Engineer: The target is a bacterial N-acetylmuramoyl-L-alanine amidase domain-containing protein: MKIINKCLIKEEFEEYIKKKRISRKIDKVVLHHTWDTIEQWQKGEVSCNYYKKMYEEKGWESGPHLFVAPEGIWLFTDINIQGTHSNEGNRGSIGIEMVGRYDDRLPSGKVWENTKAVLKVLLTKLNLKLKDIRFHREYNPHKSCPGKAVTKKWLRAQLKNCLI

The starting design is an 83-residue minibinder: MSLFDLLRRAVRSGSRGAIAAFQLAVFRIRDPERRRRVLRRLVRRGRRAAEAGEISRSDLRDLIKGVAQHDDDINADELLALV

Predicted complex (target, then binder):
């Protein structure tokens, strides 16, 4: 499968999306966690190339669009290509993977700062609202993804001041 | 190497490579229903091995969570109930 495999800081991501010509209908974003830990990511035990290999072994031709790590936003599947990340949630969406495991703790620090920046930029570009942020578990109810601690109530509170 | 041997290695070592090898070996069972049946059988064997002190029960639970996280056809709660 083709992946971009490039890391952008928040400001570079904003510029990238501003210039990006969108060639498909996108009406939602789907939030995920990798479940693999930030420590594993920082040690290089998991990475975009690791997930590319895992997805290829599954016979996937695409993956999620973004991995959000402490160092920045990693571009994976081109946003003009339909991703593979959430079954019925794949269609018309951008799949966003927060690096970390958020069943027992909330996203915080650089990962959450970068994720908020991603959400703000994408919702503005695509003219989407807070209600258009979906969770992986909405399309697969047996999963806790994007983490048991990550709720719509918490998300709404976090984004209230960032999205007018 | 049997699927149970891969499970046991993944649980005991905890290494990313051993975990990935188990996850991929399970995923190569292309039929989701057969894959679920095989996983239930492996988890029951794993529970018995944990009861015998051969592997850690909590590490077995973590392995199951990782398999389910990376496979949308697998219900983690169903498998964890067998541990």
């Amino acid at each position: 499968m083709k992946i971009i495999n490039k890391c952008l800081i928040k400001e570079e991501f904003e510029e990238y999306i501003k210039k990006k010509r969108i060639s498909r209908k996108i009406d939602k974003v789907v939030l995920h966690h990798t479940w693999d830990t930030i420590e594993q990511w920082q040690k290089g035990e998991v990475s975009c190339n690791y997930y590319k290999k895992m997805y290829e072994e599954k016979g996937w031709e695409s993956g999620p669009h973004l991995f959000v790590a402490p160092e920045g936003i990693w571009l994976f599947t081109d946003i003009n290509i339909q991703g593979t990340h959430s079954n019925e949630g794949n269609r018309g969406s951008i799949g966003i993977e927060m690096v970390g495991r958020y069943d027992d703790r909330l996203p915080s620090g650089k990962v959450w700062e970068n994720t908020k920046a991603v959400l703000k930029v994408l919702l503005t570009k695509l003219n989407l609202k807070l209600k258009d942020i979906r969770f992986h578990r909405e399309y697969n109810p047996h999963k806790s993804c994007p983490g048991k601690a990550v709720t719509k109530k918490w998300l709404r509170a976090q984004l209230k001041n960032c999205l007018i | 190497m049997s699927l149970f041997d891969l499970l046991r290695r993944a649980v005991r070592s905890g290494s990313r490579g051993a975990i990935a090898a188990f996850q991929l070996a399970v995923f190569r069972i292309r039929d989701p229903e057969r894959r679920r049946r095989v996983l239930r059988r492996l988890v029951r064997r794993g529970r018995r091995a944990a009861e015998a002190g051969e592997i850690s029960r909590s590490d077995l639970r973590d392995l199951i969570k990782g398999v389910a996280q990376h496979d949308d056809d697998i219900n983690a709660d169903e498998l964890l109930a067998l541990v």

Where do they meet?

Analyst: Binder helix 2 lies against the target's helical Tyr50, Met54, Glu57 and Lys58. Binder helix 4 and the following loop meet the target's Trp35, Asp36, His136 and the loop carrying Asn140, His142 and Lys143. Every structure here, and every gain, loss or lack of change, is a computational estimate rather than a measurement. Each variant is compared with the baseline, the best design so far.

Engineer: The binder's loop residue Asp72 hydrogen-bonds to the target's His136, uses its backbone to bond to Asn140, and forms a salt bridge with Lys143. What does D72H do?

Analyst: The modelled interface deteriorates sharply. The histidine gives up those links and rests against the target's Trp60, His85 and Asn87. A mostly neutral ring probably cannot replace a compact carboxylate next to a lysine.

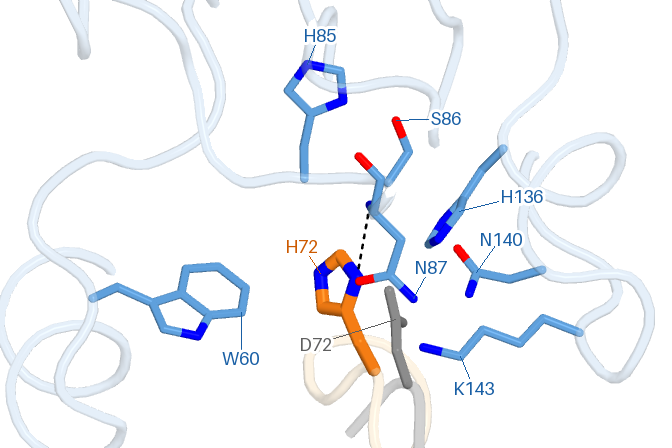
D72H near the target's His85, His136 and Lys143, with the old side chain gray, the new one orange and target residues blue. These views use one predicted model apiece and draw its polar contacts as dashes; the discussion ignores those that don't recur across predictions.

Engineer: On binder helix 2, Leu24 packs against the target's Met54 and Glu57, and Phe27 against Lys58. What about L24S with F27M?

Analyst: That variant is expected to be a much weaker binder. Ser24 hydrogen-bonds to the target's Glu57 but no longer reaches Met54, while Met27 still touches Lys58. Reduced hydrophobic cover is a plausible cause, though the mutations cannot be judged separately.

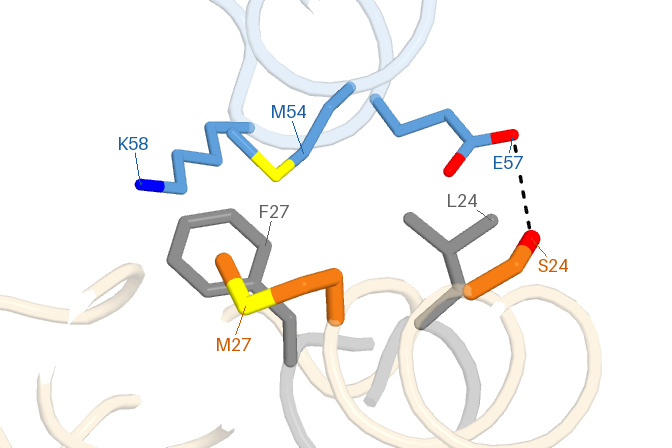
L24S and F27M beside the target's Met54, Glu57 and Lys58.

Engineer: D72E lengthens the binder's acid facing the target's His136 and Lys143. It comes with D77H, at a helix 5 position with no steady target contact. How do they fare?

Analyst: Together they are computed to be strongly unfavorable. Glu72 keeps the salt bridge and bonds to the target's His136 and Asn140, and His77 touches His142. Across the site, however, binder Arg28 loses its salt bridge to target Glu57, and binder Leu24 leaves Met54. The longer acid may shift the binder, but neither mutation is isolated.

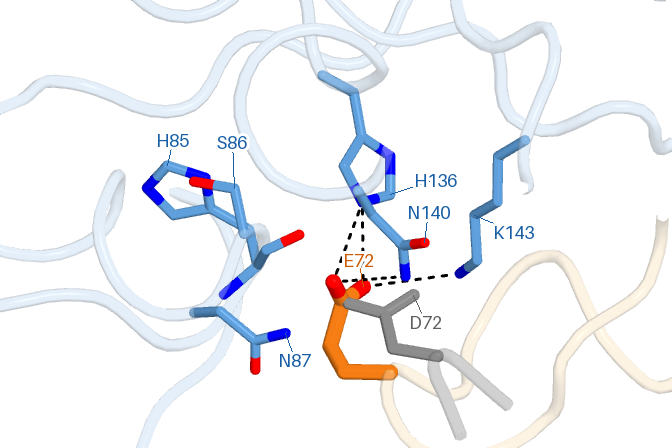
D72E among the target's Asn87, His136, Asn140 and Lys143.

Engineer: And D77Y alone, at that same non-contacting binder position?

Analyst: It is predicted to bind about as well as the baseline, which stays. Tyr77 leans on the target's His142, while binder Ala68 and Gln69 each lose a hydrogen bond. The position seems to tolerate a ring without profiting from it.

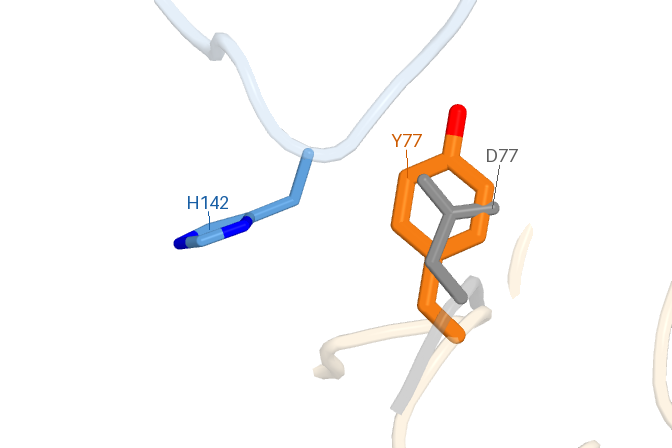
D77Y next to the target's His142.

Engineer: His70, on binder helix 4, hydrogen-bonds to the target's Asp36, and its backbone bonds to Lys58. What happens with H70V?

Analyst: The mutation is predicted to diminish binding greatly. The backbone bond survives, but valine has no polar group to offer the target's Asp36, which likely leaves that carboxylate short of a partner.

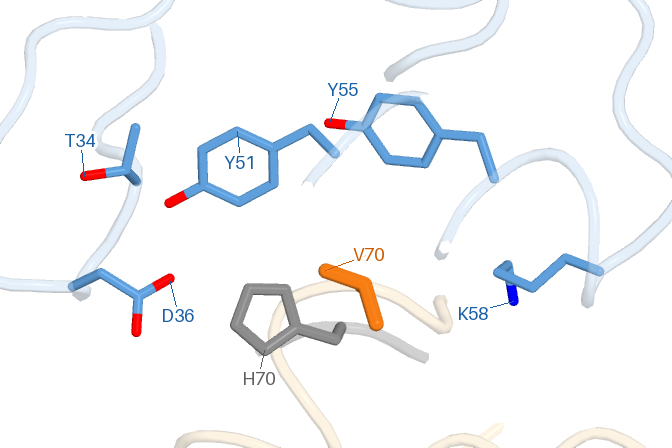
H70V near the target's Asp36, Tyr51 and Lys58.

Engineer: The binder's Gly66, also on helix 4, only grazes the target's Trp35. How does G66A compare?

Analyst: It is predicted to bind far worse. The new methyl packs against the target's Trp35, but binder Leu24 loses touch with Met54. Although alanine usually suits a helix, there may be too little room here for the binder to sit as before.

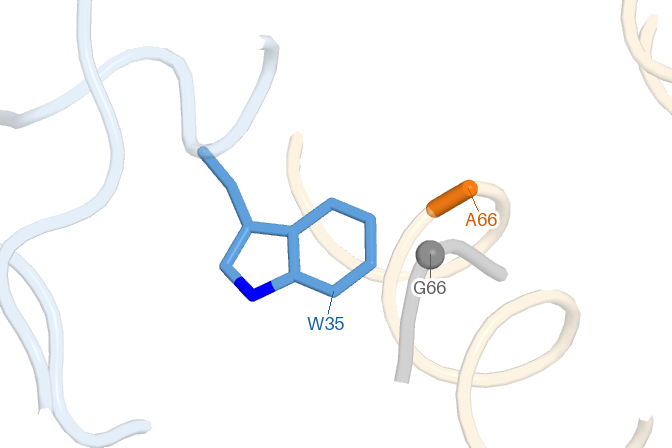
G66A beside the target's Trp35.

Engineer: On helix 2, binder Arg16 forms a salt bridge with the target's Asp36 and packs against Val46 and Tyr50, while binder Phe27 rests on Lys58. What comes of R16I with F27L?

Analyst: The pair is computed to be unfavorable. Ile16 contacts the target's Glu45, Val46 and Tyr50 but cannot form the salt bridge, and Leu27 stays on Lys58. The missing charge, the missing ring or both could be responsible.

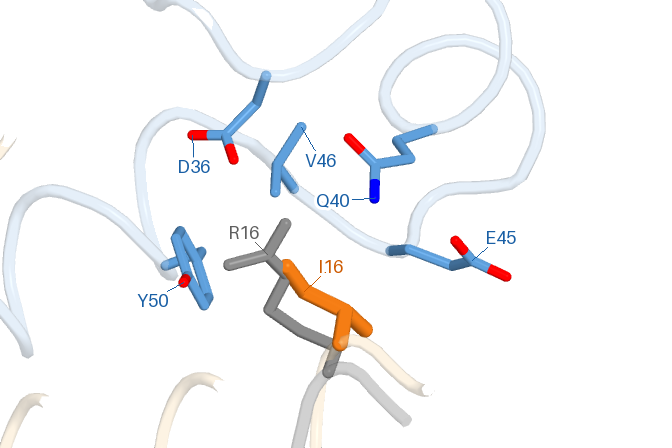
R16I near the target's Asp36, Glu45, Val46 and Tyr50.

Engineer: Lys65, on binder helix 4, lies against the target's Trp35. What does K65R do?

Analyst: The modelled interface improves, and this variant becomes the baseline. Arg65 packs against the same tryptophan, so no new partner explains the gain. Its flat, charged guanidinium group may simply lie better on an indole ring than lysine's tip does.

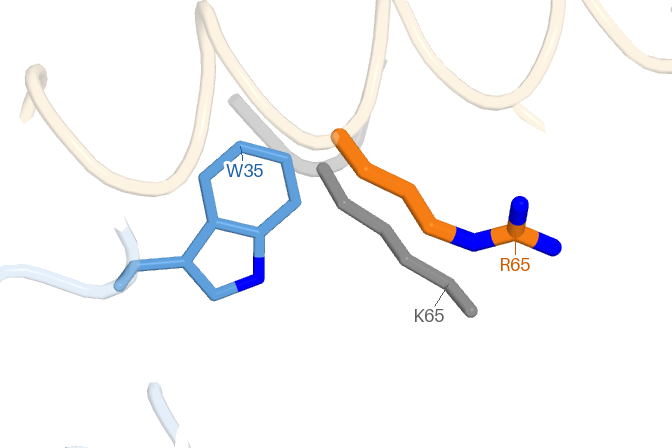
K65R against the target's Trp35.

Engineer: In this baseline, binder Phe27 covers the target's Met54 and Lys58. What about F27K?

Analyst: A far weaker binder is expected. The prediction settles on no reliable arrangement, so contacts cannot be described. Losing the ring and placing a positive charge near the target's Lys58 could both contribute.

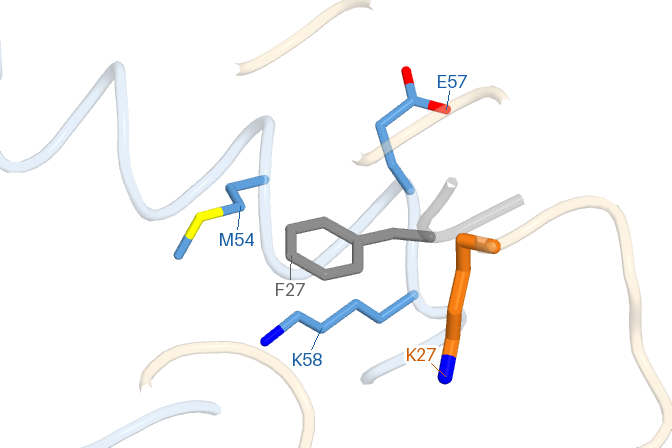
F27K near the target's Met54, Glu57 and Lys58.

Engineer: Binder Asp72 currently bonds to the target's His136 and Asn140 and pairs with Lys143. How does D72Y fare?

Analyst: It is computed to be highly unfavorable, and again the binder's placement is too uncertain to read. As with histidine, a bulky ring without negative charge probably suits this polar spot poorly.

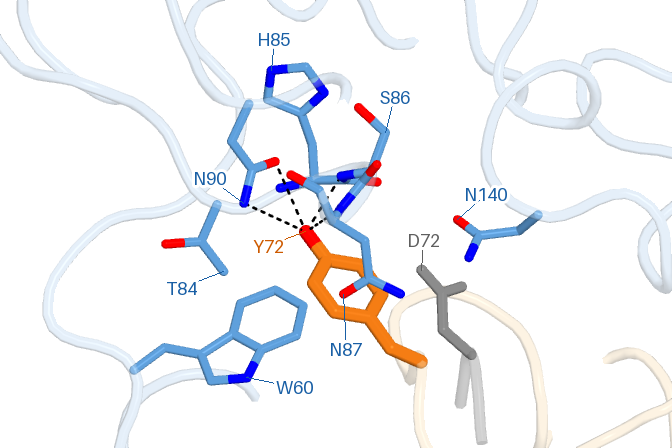
D72Y near the target's Trp60, His85, Asn87 and Asn140.

Engineer: F27E puts an acid where the binder's ring touches the target's Met54 and Lys58. What is the result?

Analyst: The modelled interface deteriorates badly. Glu27 forms a salt bridge with the target's Lys58 but loses Met54. With either charge faring poorly, the position seems to need a broad nonpolar surface more than an ion pair.

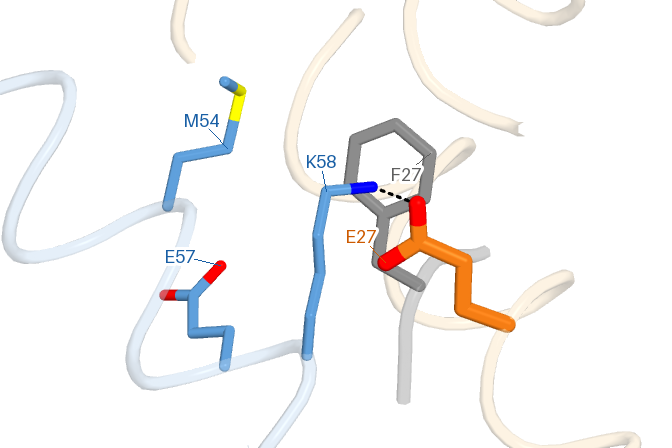
F27E beside the target's Met54, Glu57 and Lys58.

Engineer: Binder His70 now touches the target's Met54, besides bonding to Asp36 and Lys58. What does H70L give?

Analyst: The variant is predicted to bind much worse. Leu70 packs against the target's Tyr51 and keeps the backbone bond to Lys58 but, like valine, loses Asp36. Hydrophobic packing apparently cannot repay that hydrogen bond.

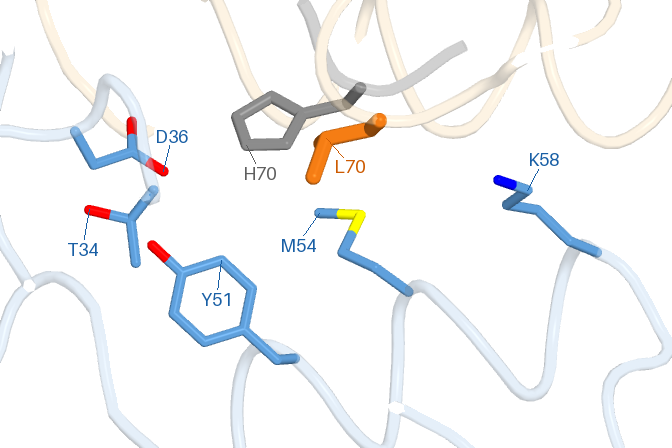
H70L among the target's Asp36, Tyr51, Met54 and Lys58.

Engineer: Ala68, on binder helix 4, makes only glancing contact with the target's Lys143. And A68L?

Analyst: It is computed to be roughly neutral, so the baseline stands. The leucine hardly reaches the target either. Elsewhere, binder Arg16 trades its salt bridge for a bond to the backbone of target Glu45, and binder Asp72 loses hydrogen bonds to His136 and Asn140. Individual modelled contacts can evidently change with little net effect.

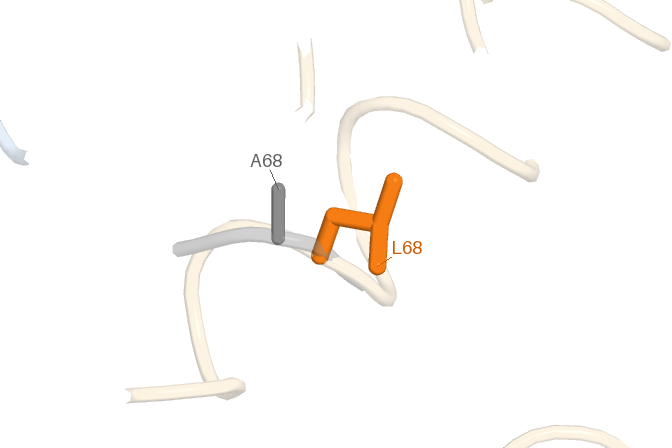
A68L, with no target residue close enough to be drawn.

Engineer: Binder Leu24 touches the target's Met54 and Glu57. Gln69, on binder helix 4, packs against the target's Trp35, with a backbone bond to Lys143. What about L24I with Q69S?

Analyst: The combination is predicted to boost binding, and both mutations enter the baseline. Each new residue keeps its predecessor's partners, while binder Arg16 gains packing against the target's Val46 and Tyr50. A smaller residue at 69 might let the binder settle better, but this variant alone cannot assign the credit.

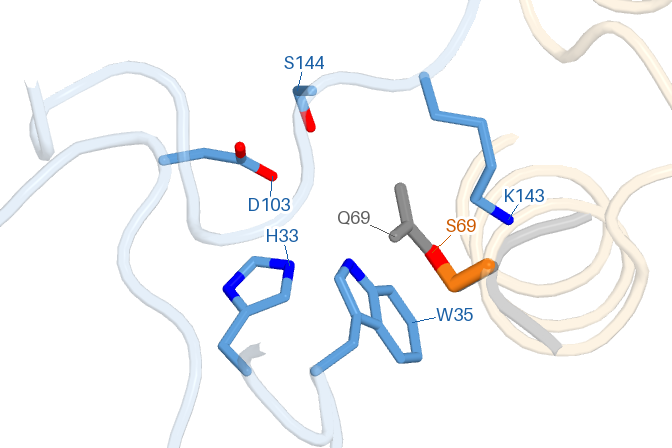
Q69S near the target's His33, Trp35 and Lys143.

Engineer: S69A removes the hydroxyl from that binder serine, which sits against the target's Trp35 and bonds through its backbone to Lys143. Does it matter?

Analyst: The modelled interface is essentially unchanged in quality, and serine stays. Ala69 keeps both contacts, suggesting that small size counts for more than the hydroxyl.

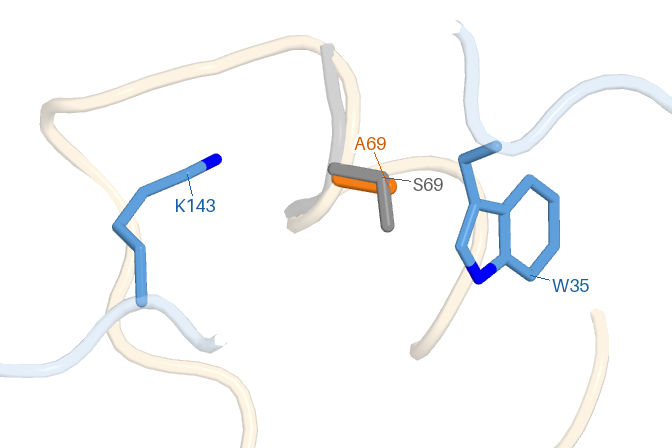
S69A beside the target's Trp35 and Lys143.

Engineer: I24L restores leucine where binder Ile24 meets the target's Met54 and Glu57. What follows?

Analyst: It is expected to be about as strong a binder, so isoleucine is retained. Leu24 keeps both partners and also touches the target's Lys53. Since undoing L24I costs little, Q69S probably supplied most of that pair's gain.

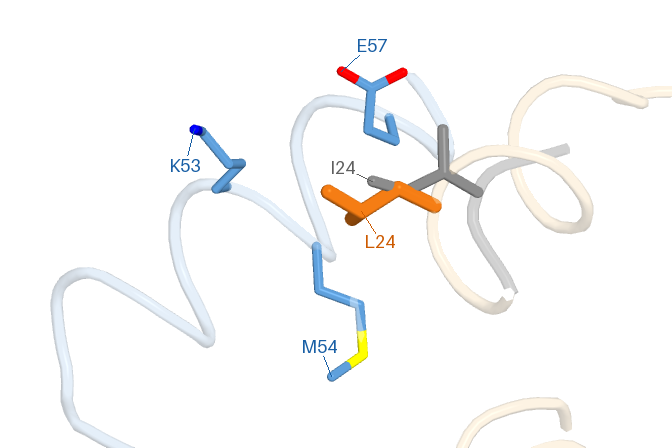
I24L against the target's Lys53, Met54 and Glu57.

Engineer: Leu3, on binder helix 1, has no lasting contact with the target. What does L3R do?

Analyst: The variant is predicted to bind better and becomes the baseline. Arg3 makes no steady contact either. Elsewhere, binder Ala20 gains packing against the target's Met54, Phe27 against Glu57, and binder Ser69 hydrogen-bonds to Trp35. Any effect seems indirect, and the contacts do not show how it arises.

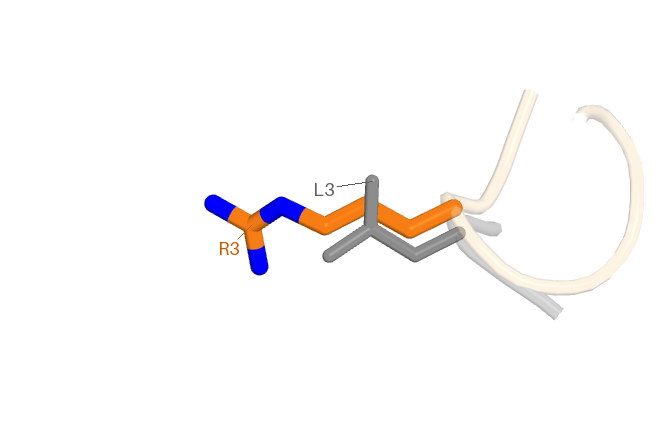
L3R, with no target residue near enough to appear.

Engineer: Binder Gly66 skims the target's Trp35, while binder Asp72 engages His136, Asn140, His142 and Lys143. How about G66H with D72S?

Analyst: Together they are predicted to diminish binding severely. His66 presses on the target's Trp35, and Ser72 keeps bonds to His136 and His142 but loses Asn140 and the Lys143 salt bridge. Crowding at 66 and lost charge at 72 both fit earlier variants, though their shares are unknown.

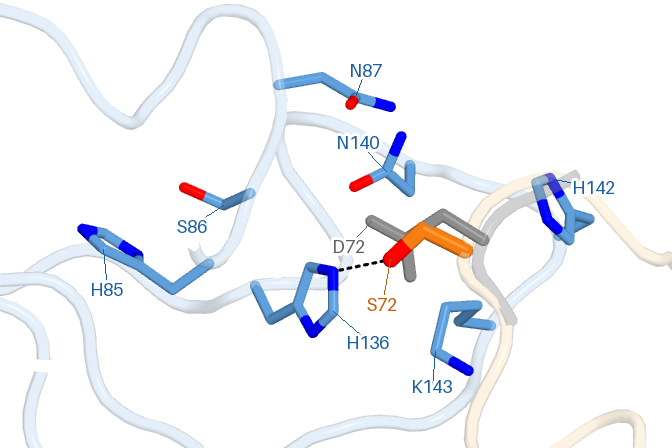
D72S near the target's His136, Asn140, His142 and Lys143.

Engineer: Which design is best overall?

Analyst: The one carrying L3R, L24I, K65R and Q69S. It is predicted to bind far better than the start, with a confidently modelled interface. Its sequence is: MSRFDLLRRAVRSGSRGAIAAFQIAVFRIRDPERRRRVLRRLVRRGRRAAEAGEISRSDLRDLIRGVASHDDDINADELLALV

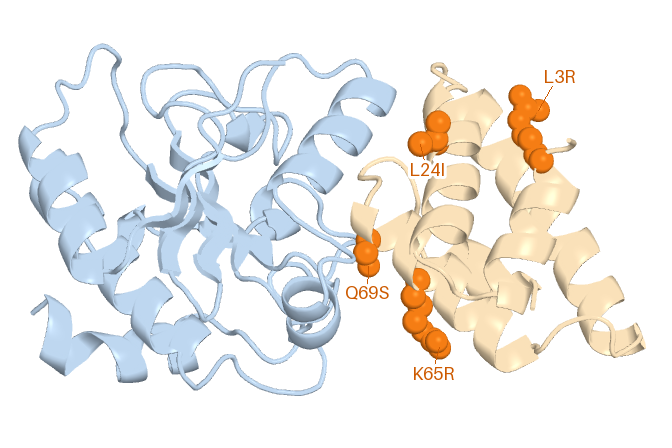
The final complex, with the target pale blue, the binder pale orange and the side chains that differ from the start as orange spheres.

Engineer: What does this target want from a binder?

Analyst: The predictions favor keeping aspartate at binder position 72, facing the target's His136, Asn140 and Lys143, and histidine at 70, bonding to Asp36. Around the target's Trp35, they favor arginine at binder position 65, glycine at 66 and a small serine or alanine at 69.

On binder helix 2, they favor phenylalanine at 27 and isoleucine or leucine at 24, covering the target's Met54 and the neighboring Glu57 and Lys58. Binder Arg16 and Arg28 pair with the target's Asp36 and Glu57, though neither is changed alone. Arginine at binder position 3 is favored for unclear reasons, while 68 and 77 each tolerate a larger residue.

The binder changes to avoid are rings at 72, aliphatic residues at 70, charges at 27 and added bulk at 66. In these models, a new contact seldom makes up for disturbing one of those positions.